# A nanobody against a helical patch of dihydroneopterin aldolase

A glutamine projects from a helix of the target, dihydroneopterin aldolase from Pseudomonadota, with an amide that can both give and accept hydrogen bonds. Next to it lies a small hydrophobic patch, and beyond that a glutamate. Every structure and outcome here comes from a prediction model, so real binding may differ.

Target sequence: MAGHIGTIKMGRSLCQLITFVNKYAQNKAMPSTTKTDIVFIRDLIIEMSAGIYDHEKASNQRIIINITLDVECNAGKTISTINDVVSYEDITNTARQISLAKHYDLLEELAELLASACLENQRVHQVQIRIEKPDIITDVRTVGIEITRP

Starting nanobody: QVQLVESGGGLVQAGGSLRLSCAASGATLGIISMTWFRQAPGKEREFVAAVRMRRGETTYLPSVKGRFTISRDNAKNTVYLQMSSLKPEDTAVYYCGGAFGKGATSEDDVVYWGQGTQVTVSS

Predicted structure:
């Protein structure tokens, strides 16, 4: 019989409360019992080559990338070096490198590569990637894809 | 811009050893895997060994497993291929590659290539 632990929605104290409740869990925890903080990149804009149409292959277009990382909680730990945290600067630079390295026929391919890169850091438990083509369809604010991994 | 520079190739007797190096420079943060391929004259390029740079997982062509060891030094952004018990069949140009994905066993997975280093194994 799976044990359940309560979810507490609180600001910066959430990791501490979830850690306490997880001590009493008997089975596989529900996602809501996470021990995570959030690291995020909002609206990274890249002029890049993407899409299957001839005009998309002929020139770059504006792509907007959003990355949200569920990372290992640092509550109760000494934080003394950059190696103790997940670097949003490193993730941003990695996202630029991957996005600019080649043409992507499908945004799904780019999203998978970005997610894989983020998950290489063992402190990252989950990543959400959203990729948008805001200029491709007239009279639409934006279109795109969003994935969560794992 | 990423540059991959191989070194350590040369002429060696069968049964001998060589250590290849591949130094990566430039925008290397996105490279998840470094890989070695080789190409003998008249043959297609074939996978030899790969390593996940952060996680350390390694993968080998079955015919070199036990004789070749791939390793990395993340502080230097360098990957090594220690080749032991070399055979004439190992004669080839060895290429270093960088990949964004963790499965760098196909040429199609490789985004950045070095220029290659010649390994010649004499009988």
């Amino acid at each position: 019989m799976a044990g359940h632990i309560g979810t507490i929605k609180m600001g910066r104290s959430l990791c501490q409360l979830i850690t306490f409740v997880n001590k009493y869990a008997q089975n596989k925890a529900m996602p809501s019992t996470t021990k995570t903080d959030i690291v995020f990149i909002r609206d990274l804009i890249i002029e890049m080559s993407a899409g299957i149409y001839d005009h998309e292959k002929a020139s770059n277009q504006r792509i907007i990338i959003n990355i949200t990382l569920d990372v290992e909680c640092n509550a109760g730990k000494t934080i003394s070096t950059i190696n103790d945290v997940v670097s949003y600067e490193d993730i941003t630079n990695t996202a630029r490198q991957i996005s600019l390295a080649k043409h992507y026929d499908l945004l799904e391919e780019l999203a998978e590569l970005l997610a894989s890169a983020c998950l290489e850091n063992q402190r990252v438990h989950q990543v959400q990637i959203r990729i948008e083509k805001p200029d491709i369809i007239t009279d639409v604010r934006t279109v795109g894809i969003e994935i969560t991994r794992p | 811009q990423v540059q991959l520079v191989e070194s350590g190739g040369g002429l060696v007797q069968a049964g001998g050893s060589l250590r290849l190096s591949c130094a990566a420079s430039g925008a290397t943060l996105g490279i998840i895997s470094m890989t070695w391929f080789r190409q003998a004259p008249g043959k297609e390029r074939e996978f030899v060994a790969a390593v996940r740079m952060r996680r350390g997982e390694t993968t080998y062509l079955p015919s070199v497993k036990g004789r070749f060891t791939i390793s990395r030094d993340n502080a230097k952004n360098t990957v090594y291929l220690q080749m032991s018990s070399l055979k004439p069949e190992d004669t080839a140009v060895y290429y270093c590659g960088g990949a964004f994905g963790k499965g760098a066993t196909s040429e199609d997975d490789v985004v950045y290539w070095g220029q290659g280093t010649q390994v010649t194994v004499s009988s």

Numbering is sequential along each chain, not by an antibody scheme. At the start, the glutamine, target Gln97, hydrogen-bonds to the backbone of Ala27 and Gly30 in CDR1 and to Tyr112 in CDR3. Binder Phe100 covers the hydrophobic patch, and the CDR2 arginines gather around target Glu120. Each trial is compared with the parent sequence, the best design so far.

## Trial 1: Gly30 to Ala

Swapping Gly30 to Ala in CDR1 improves the modelled interface. Glycine offers a backbone hydrogen bond to target Gln97, whereas alanine rests against both Gln97 and Ile98, although binder Phe100 loses its contact with Gln97. The methyl probably fills a small gap and may steady the loop. Ala30 is carried forward.

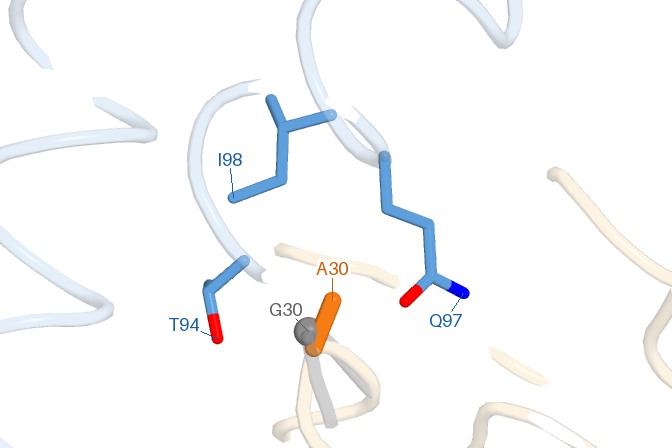
Gly30 to Ala beside target Thr94, Gln97 and Ile98, with the old residue gray, the new one orange and the target blue. Each close-up shows one of several predicted models, with close polar atoms joined by dashes; the text counts only contacts that most of the models share.

## Trial 2: Arg52 to Ser

With Arg52 to Ser in CDR2, the modelled interface deteriorates. Arginine forms a salt bridge with target Glu120, which the short, neutral serine hardly reaches. Binder Ile32 and Arg55 also come away from target Ser116 and Gln122, respectively, so the bridge may help seat this whole edge. Arg52 stays.

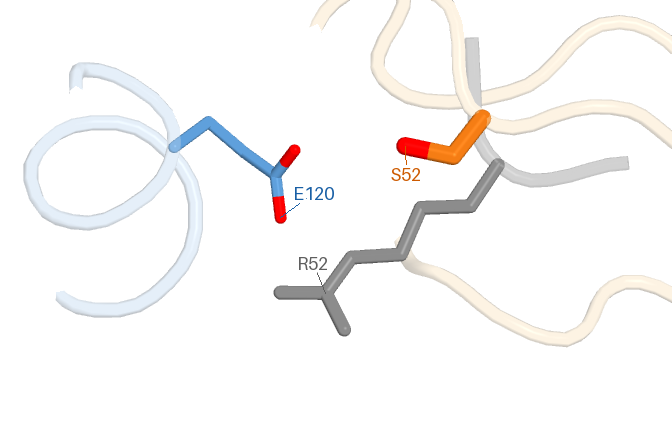
Arg52 to Ser, with target Glu120.

## Trial 3: Tyr112 to Arg

Changing Tyr112 to Arg in CDR3 makes the modelled interface deteriorate. Tyrosine's hydrogen bond to target Gln97 disappears, and arginine finds no lasting partner. CDR1 also adjusts, its backbone bond to Gln97 passing from Ala27 to Ala30. A flexible, charged chain seems a poor substitute for the ring, and the swap is dropped.

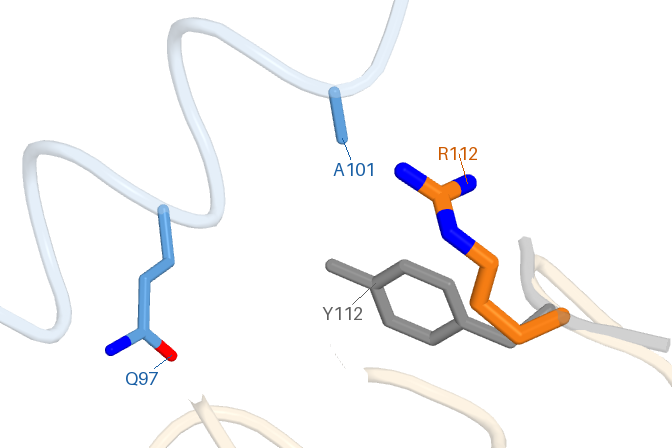
Tyr112 to Arg, with target Gln97 and Ala101.

## Trial 4: Arg55 to Trp

Arg55 to Trp, in CDR2, leaves the modelled interface about level. Here arginine hydrogen-bonds to the backbone of target Leu119, pairs with Glu120 and leans on Gln122. Tryptophan lies against Glu120 and Gln122 and hydrogen-bonds to the glutamate's backbone and side chain. It looks like an even trade, and the parent sequence keeps Arg55.

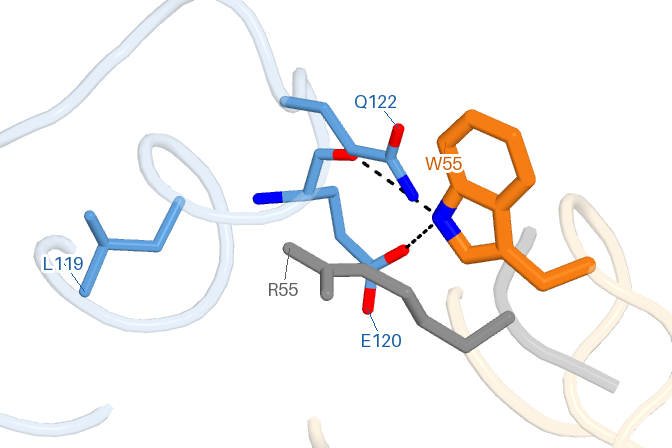
Arg55 to Trp, with target Leu119, Glu120 and Gln122.

## Trial 5: Arg52 to Lys

After the swap of Arg52 to Lys, the modelled interface deteriorates. Lysine still makes the salt bridge to target Glu120, so the contacts alone don't explain the loss. Arginine's longer reach and flat guanidinium may meet the carboxylate with better geometry. Arginine is retained.

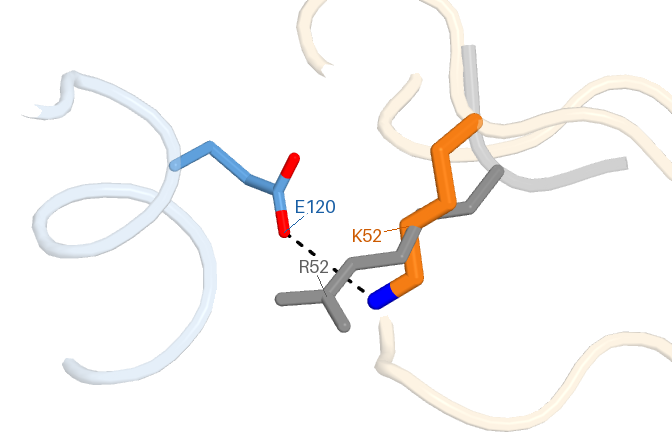
Arg52 to Lys, with target Glu120.

## Trial 6: Glu57 to Asp and Phe100 to Leu

Glu57 to Asp in CDR2 comes with Phe100 to Leu in CDR3, and the modelled interface improves. Neither acid at 57 holds a contact with the target. Leucine keeps phenylalanine's contacts with target Ala101 and Leu113 but exchanges Ile98 for Lys102.

CDR1 resettles too. Leu29 moves from target Asp90 to Asn93 and takes over a backbone bond to Gln97 from Ala27, while Ile32 leaves target Ser116. The smaller leucine may let the binder seat more comfortably, but neither swap is tested alone. Both join the parent sequence.

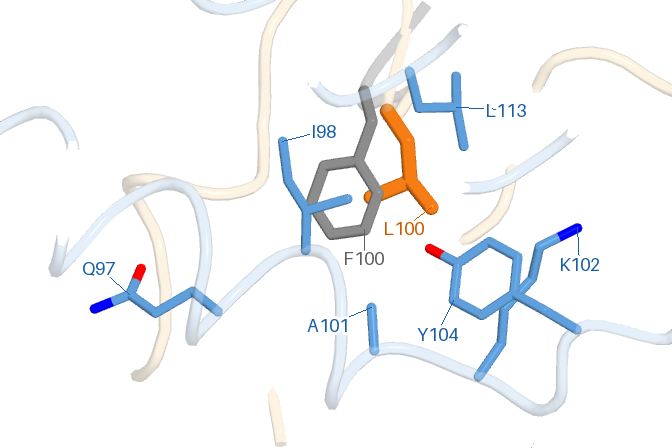
Phe100 to Leu among target Gln97, Ile98, Ala101, Lys102, Tyr104 and Leu113.

## Trial 7: Arg55 to Glu and Leu100 to Ile

When Arg55 to Glu is paired with Leu100 to Ile, the modelled interface deteriorates sharply. The binder can no longer be placed reliably, so there are no new contacts to read. Glutamate may repel target Glu120, which arginine lay against, and β-branched isoleucine may fit the hydrophobic patch badly. Either could be responsible, and neither is kept.

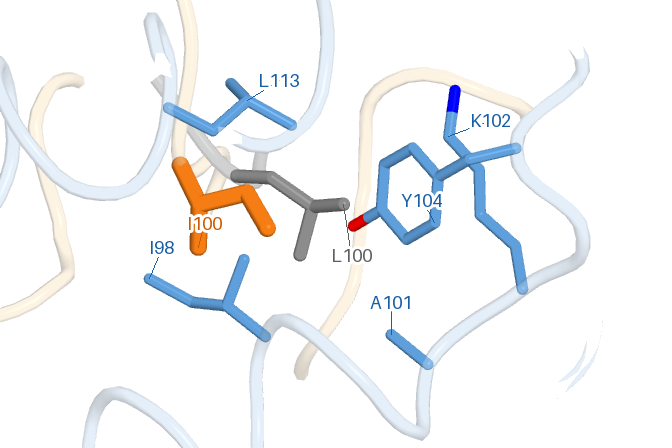
Leu100 to Ile, with target Ile98, Ala101, Lys102, Tyr104 and Leu113.

## Trial 8: Lys102 to Pro

Lys102 to Pro, in the binder's CDR3, improves the modelled interface. The lysine only grazes target Ser116 and Glu120, while proline settles against Ser116. Its ring offers a compact surface and restricts the backbone, which may hold the loop in a useful shape. Pro102 goes forward.

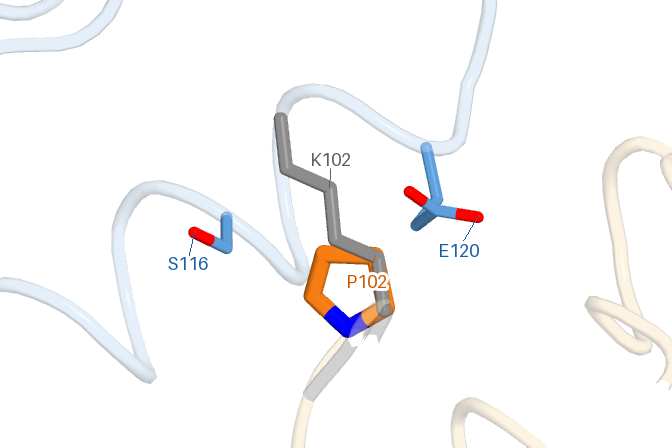
Binder Lys102 to Pro, with target Ser116 and Glu120.

## Trial 9: Leu29 to Pro and Ser33 to Thr

CDR1 receives Leu29 to Pro and Ser33 to Thr, and the modelled interface deteriorates markedly. Leucine lies across target Asn93, Thr94 and Gln97 and bonds to Gln97 through its backbone, whereas proline merely brushes Thr94 and Gln97. Binder Ala30, Arg55 and Leu100 lose some packing as well. Position 33 has no stable target contact in either form, which points to proline without proving it responsible. Both swaps are discarded.

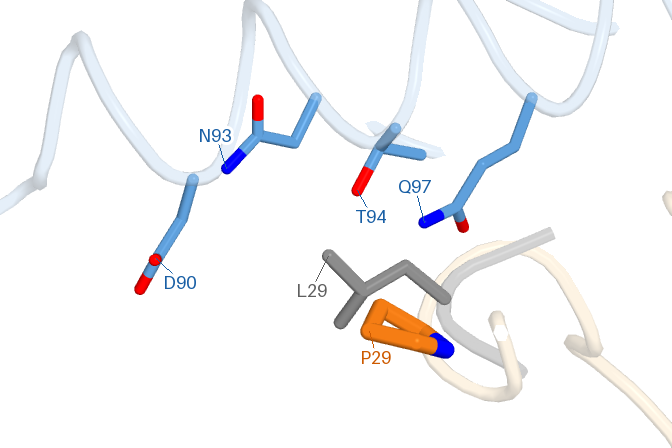
Leu29 to Pro, with target Asp90, Asn93, Thr94 and Gln97.

## Trial 10: Leu29 to Tyr

With Leu29 to Tyr, the modelled interface deteriorates greatly. Tyrosine retains only the contact with target Thr94 and loses the backbone bond to Gln97. Binder Ala27 and Tyr112 regain hydrogen bonds to Gln97, but Arg55 and Leu100 slip off target Glu120 and Ala101, respectively. The ring is probably too bulky to lie where leucine does, and Leu29 remains.

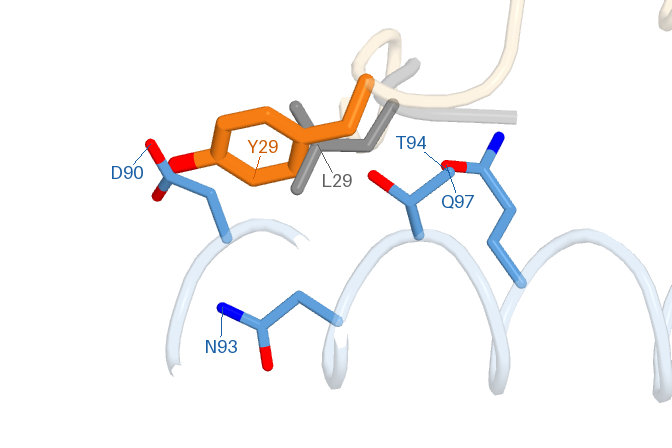
Leu29 to Tyr, with target Asp90, Asn93, Thr94 and Gln97.

## Trial 11: Leu29 to Pro

On its own, Leu29 to Pro makes the modelled interface deteriorate steeply. Proline again only skims target Thr94 and Gln97, and binder Arg55 again leaves Glu120. This swap is therefore enough for a large loss without Thr33. Proline lacks both leucine's reach and a backbone NH, and it may distort the loop. The parent sequence is unchanged.

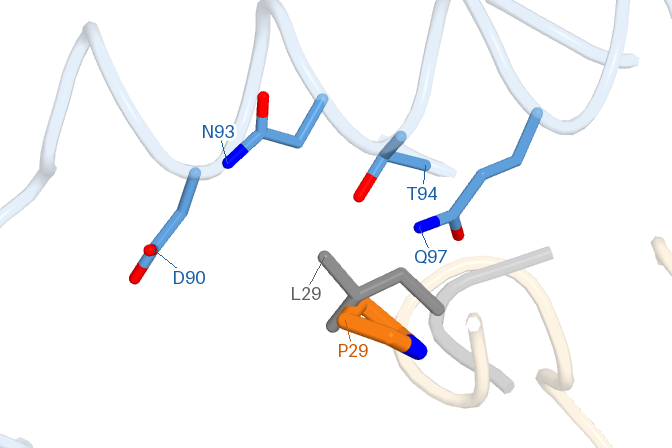
Leu29 to Pro beside target Asp90, Asn93, Thr94 and Gln97.

## Trial 12: Thr105 to Arg and Tyr112 to Phe

Together, Thr105 to Arg and Tyr112 to Phe, both in CDR3, improve the modelled interface. Position 105 has no persistent target partner before or after, and either ring at 112 just grazes target Ala101, so direct contacts don't account for the gain. Elsewhere, binder Val111 now meets target Lys102, while Leu29 leaves Thr94. A subtle shift of CDR3 is plausible, though it can't be assigned to either swap. Both are kept.

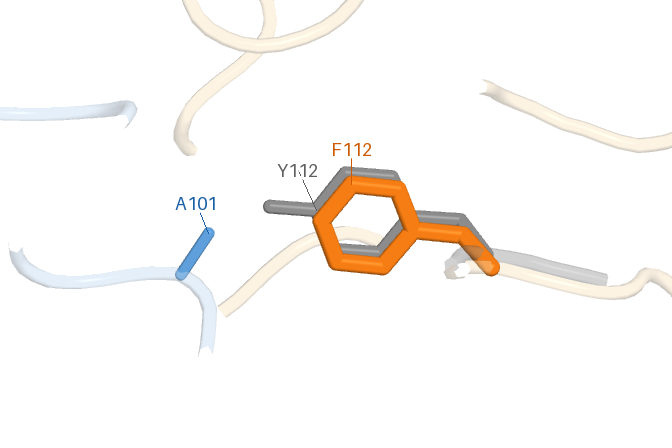
Tyr112 to Phe, with target Ala101.

## Trial 13: Thr28 to Ser and Phe112 to Leu

Thr28 to Ser in CDR1 accompanies Phe112 to Leu, and the modelled interface deteriorates substantially. Serine preserves threonine's backbone bond to target Gln97, while leucine loses the ring's faint contact with Ala101. Binder Leu29 gives up target Asn93 and its backbone bond to Gln97, and Ala27 also leaves Gln97. New contacts from binder Arg54 to target Asn121 and from Leu100 to Ile98 don't compensate. Threonine's branch, the aromatic ring or both may support CDR1's shape. Neither swap survives.

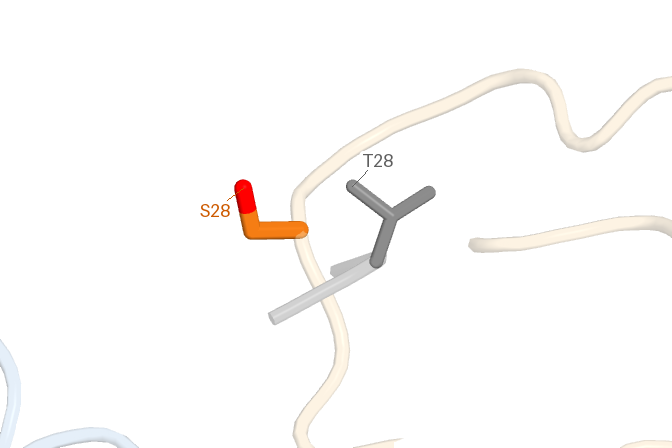
Thr28 to Ser, with the old binder overlaid on the new pose and no target residue near enough to draw.

## Trial 14: Thr28 to Ile and Leu100 to Arg

On combining Thr28 to Ile with Leu100 to Arg, the modelled interface deteriorates severely. No dependable binding arrangement emerges. Arginine would bring a long, charged chain to where leucine sits against target Ala101, Leu113 and the positively charged Lys102. That is a likely mismatch, though isoleucine could also disturb CDR1. The pair is set aside.

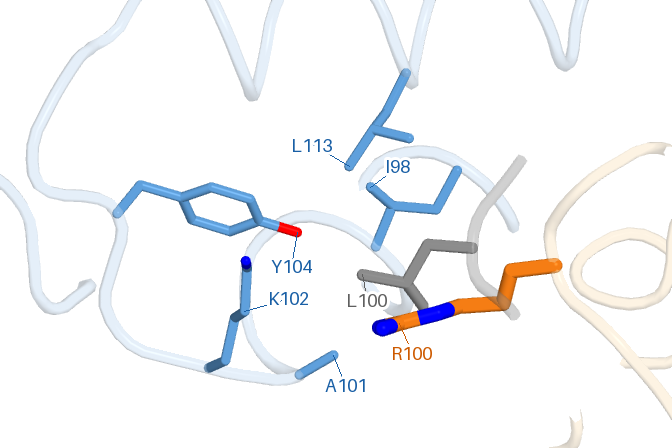
Leu100 to Arg, with target Ile98, Ala101, Lys102, Tyr104 and Leu113.

## Trial 15: Arg55 to Tyr and Leu100 to Arg

Arg55 to Tyr with Leu100 to Arg makes the modelled interface deteriorate drastically. The binder's position is again uncertain, so we can't tell whether tyrosine could replace arginine against target Glu120 and Gln122. Arg100 is shared with the previous trial and is the natural suspect, but it has not been isolated. The parent sequence stands.

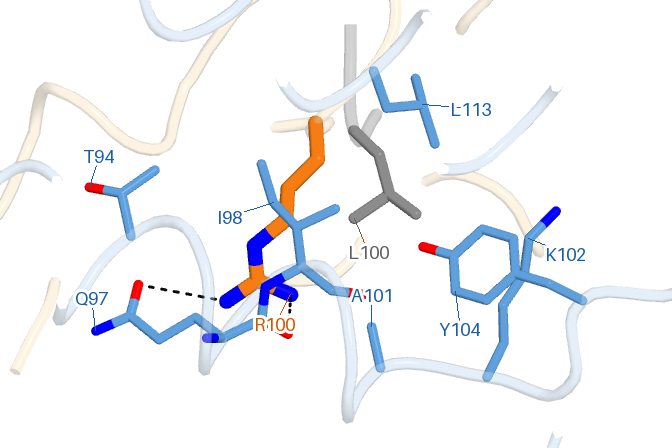
Leu100 to Arg amid target residues including Ile98, Ala101, Lys102 and Leu113.

## Trial 16: Ala30 to Gly

When Ala30 to Gly restores the starting residue, the modelled interface deteriorates strongly. By now alanine both nestles against target Gln97 and Ile98 and bonds to Gln97 through its backbone. Glycine makes only glancing contact with these residues and Thr94. Further off, binder Arg54 loses a hydrogen bond to target Thr94, and Leu100 leaves Lys102. The loss is larger than the gain in trial 1, suggesting that the later arrangement has come to depend on this methyl. Ala30 stays.

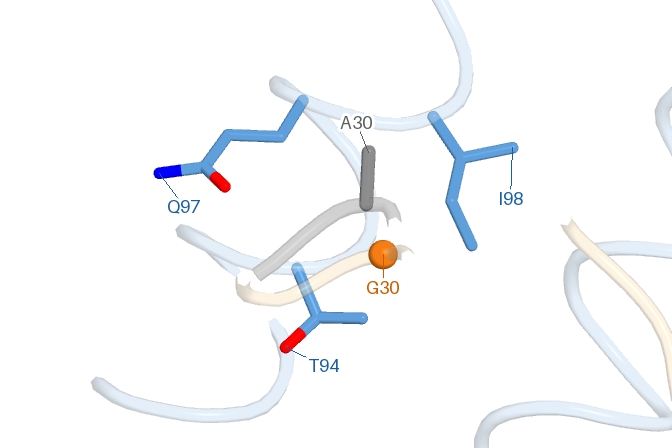
Ala30 to Gly, with target Thr94, Gln97 and Ile98.

## The best design

The best design is the one from trial 12, carrying Ala30, Asp57, Leu100, Pro102, Arg105 and Phe112. Its modelled interface is greatly improved over the start and is predicted with confidence.

Final nanobody: QVQLVESGGGLVQAGGSLRLSCAASGATLAIISMTWFRQAPGKEREFVAAVRMRRGDTTYLPSVKGRFTISRDNAKNTVYLQMSSLKPEDTAVYYCGGALGPGARSEDDVVFWGQGTQVTVSS

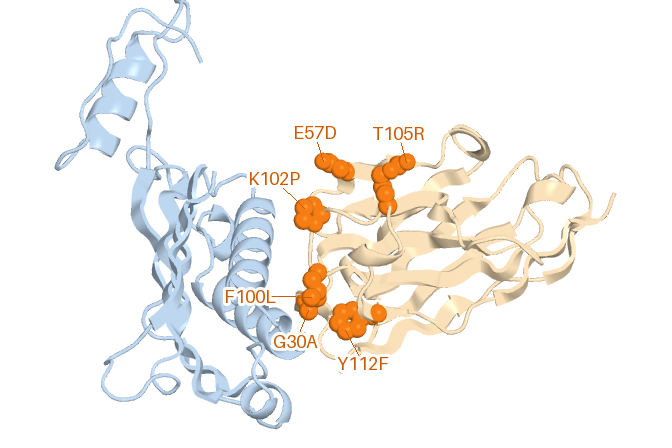
The final complex, with the target pale blue, the binder pale orange and side chains that differ from the start as orange spheres.

## What this target wants from a binder

The predictions favor a CDR1 that presents the backbone of residues 28 to 30 to target Gln97, with leucine at 29 reaching Asn93 and a small methyl at 30 against Ile98. In CDR3, they favor a medium-sized hydrophobic side chain, leucine, at 100 over target Ala101, Lys102 and Leu113, and a compact proline at binder position 102 against Ser116. An aromatic ring at 112 seems useful despite little direct contact.

In CDR2, the preferred partner for target Glu120 is arginine at 52, and lysine's matching charge is not enough. Position 55 accepts either arginine or tryptophan beside target Glu120 and Gln122.

The models argue against proline or tyrosine at 29, glycine at 30, serine or lysine at 52, and arginine at 112. Arginine or isoleucine at 100, glutamate at 55, leucine at 112 and replacements for Thr28 also look risky, although that evidence comes only from paired swaps.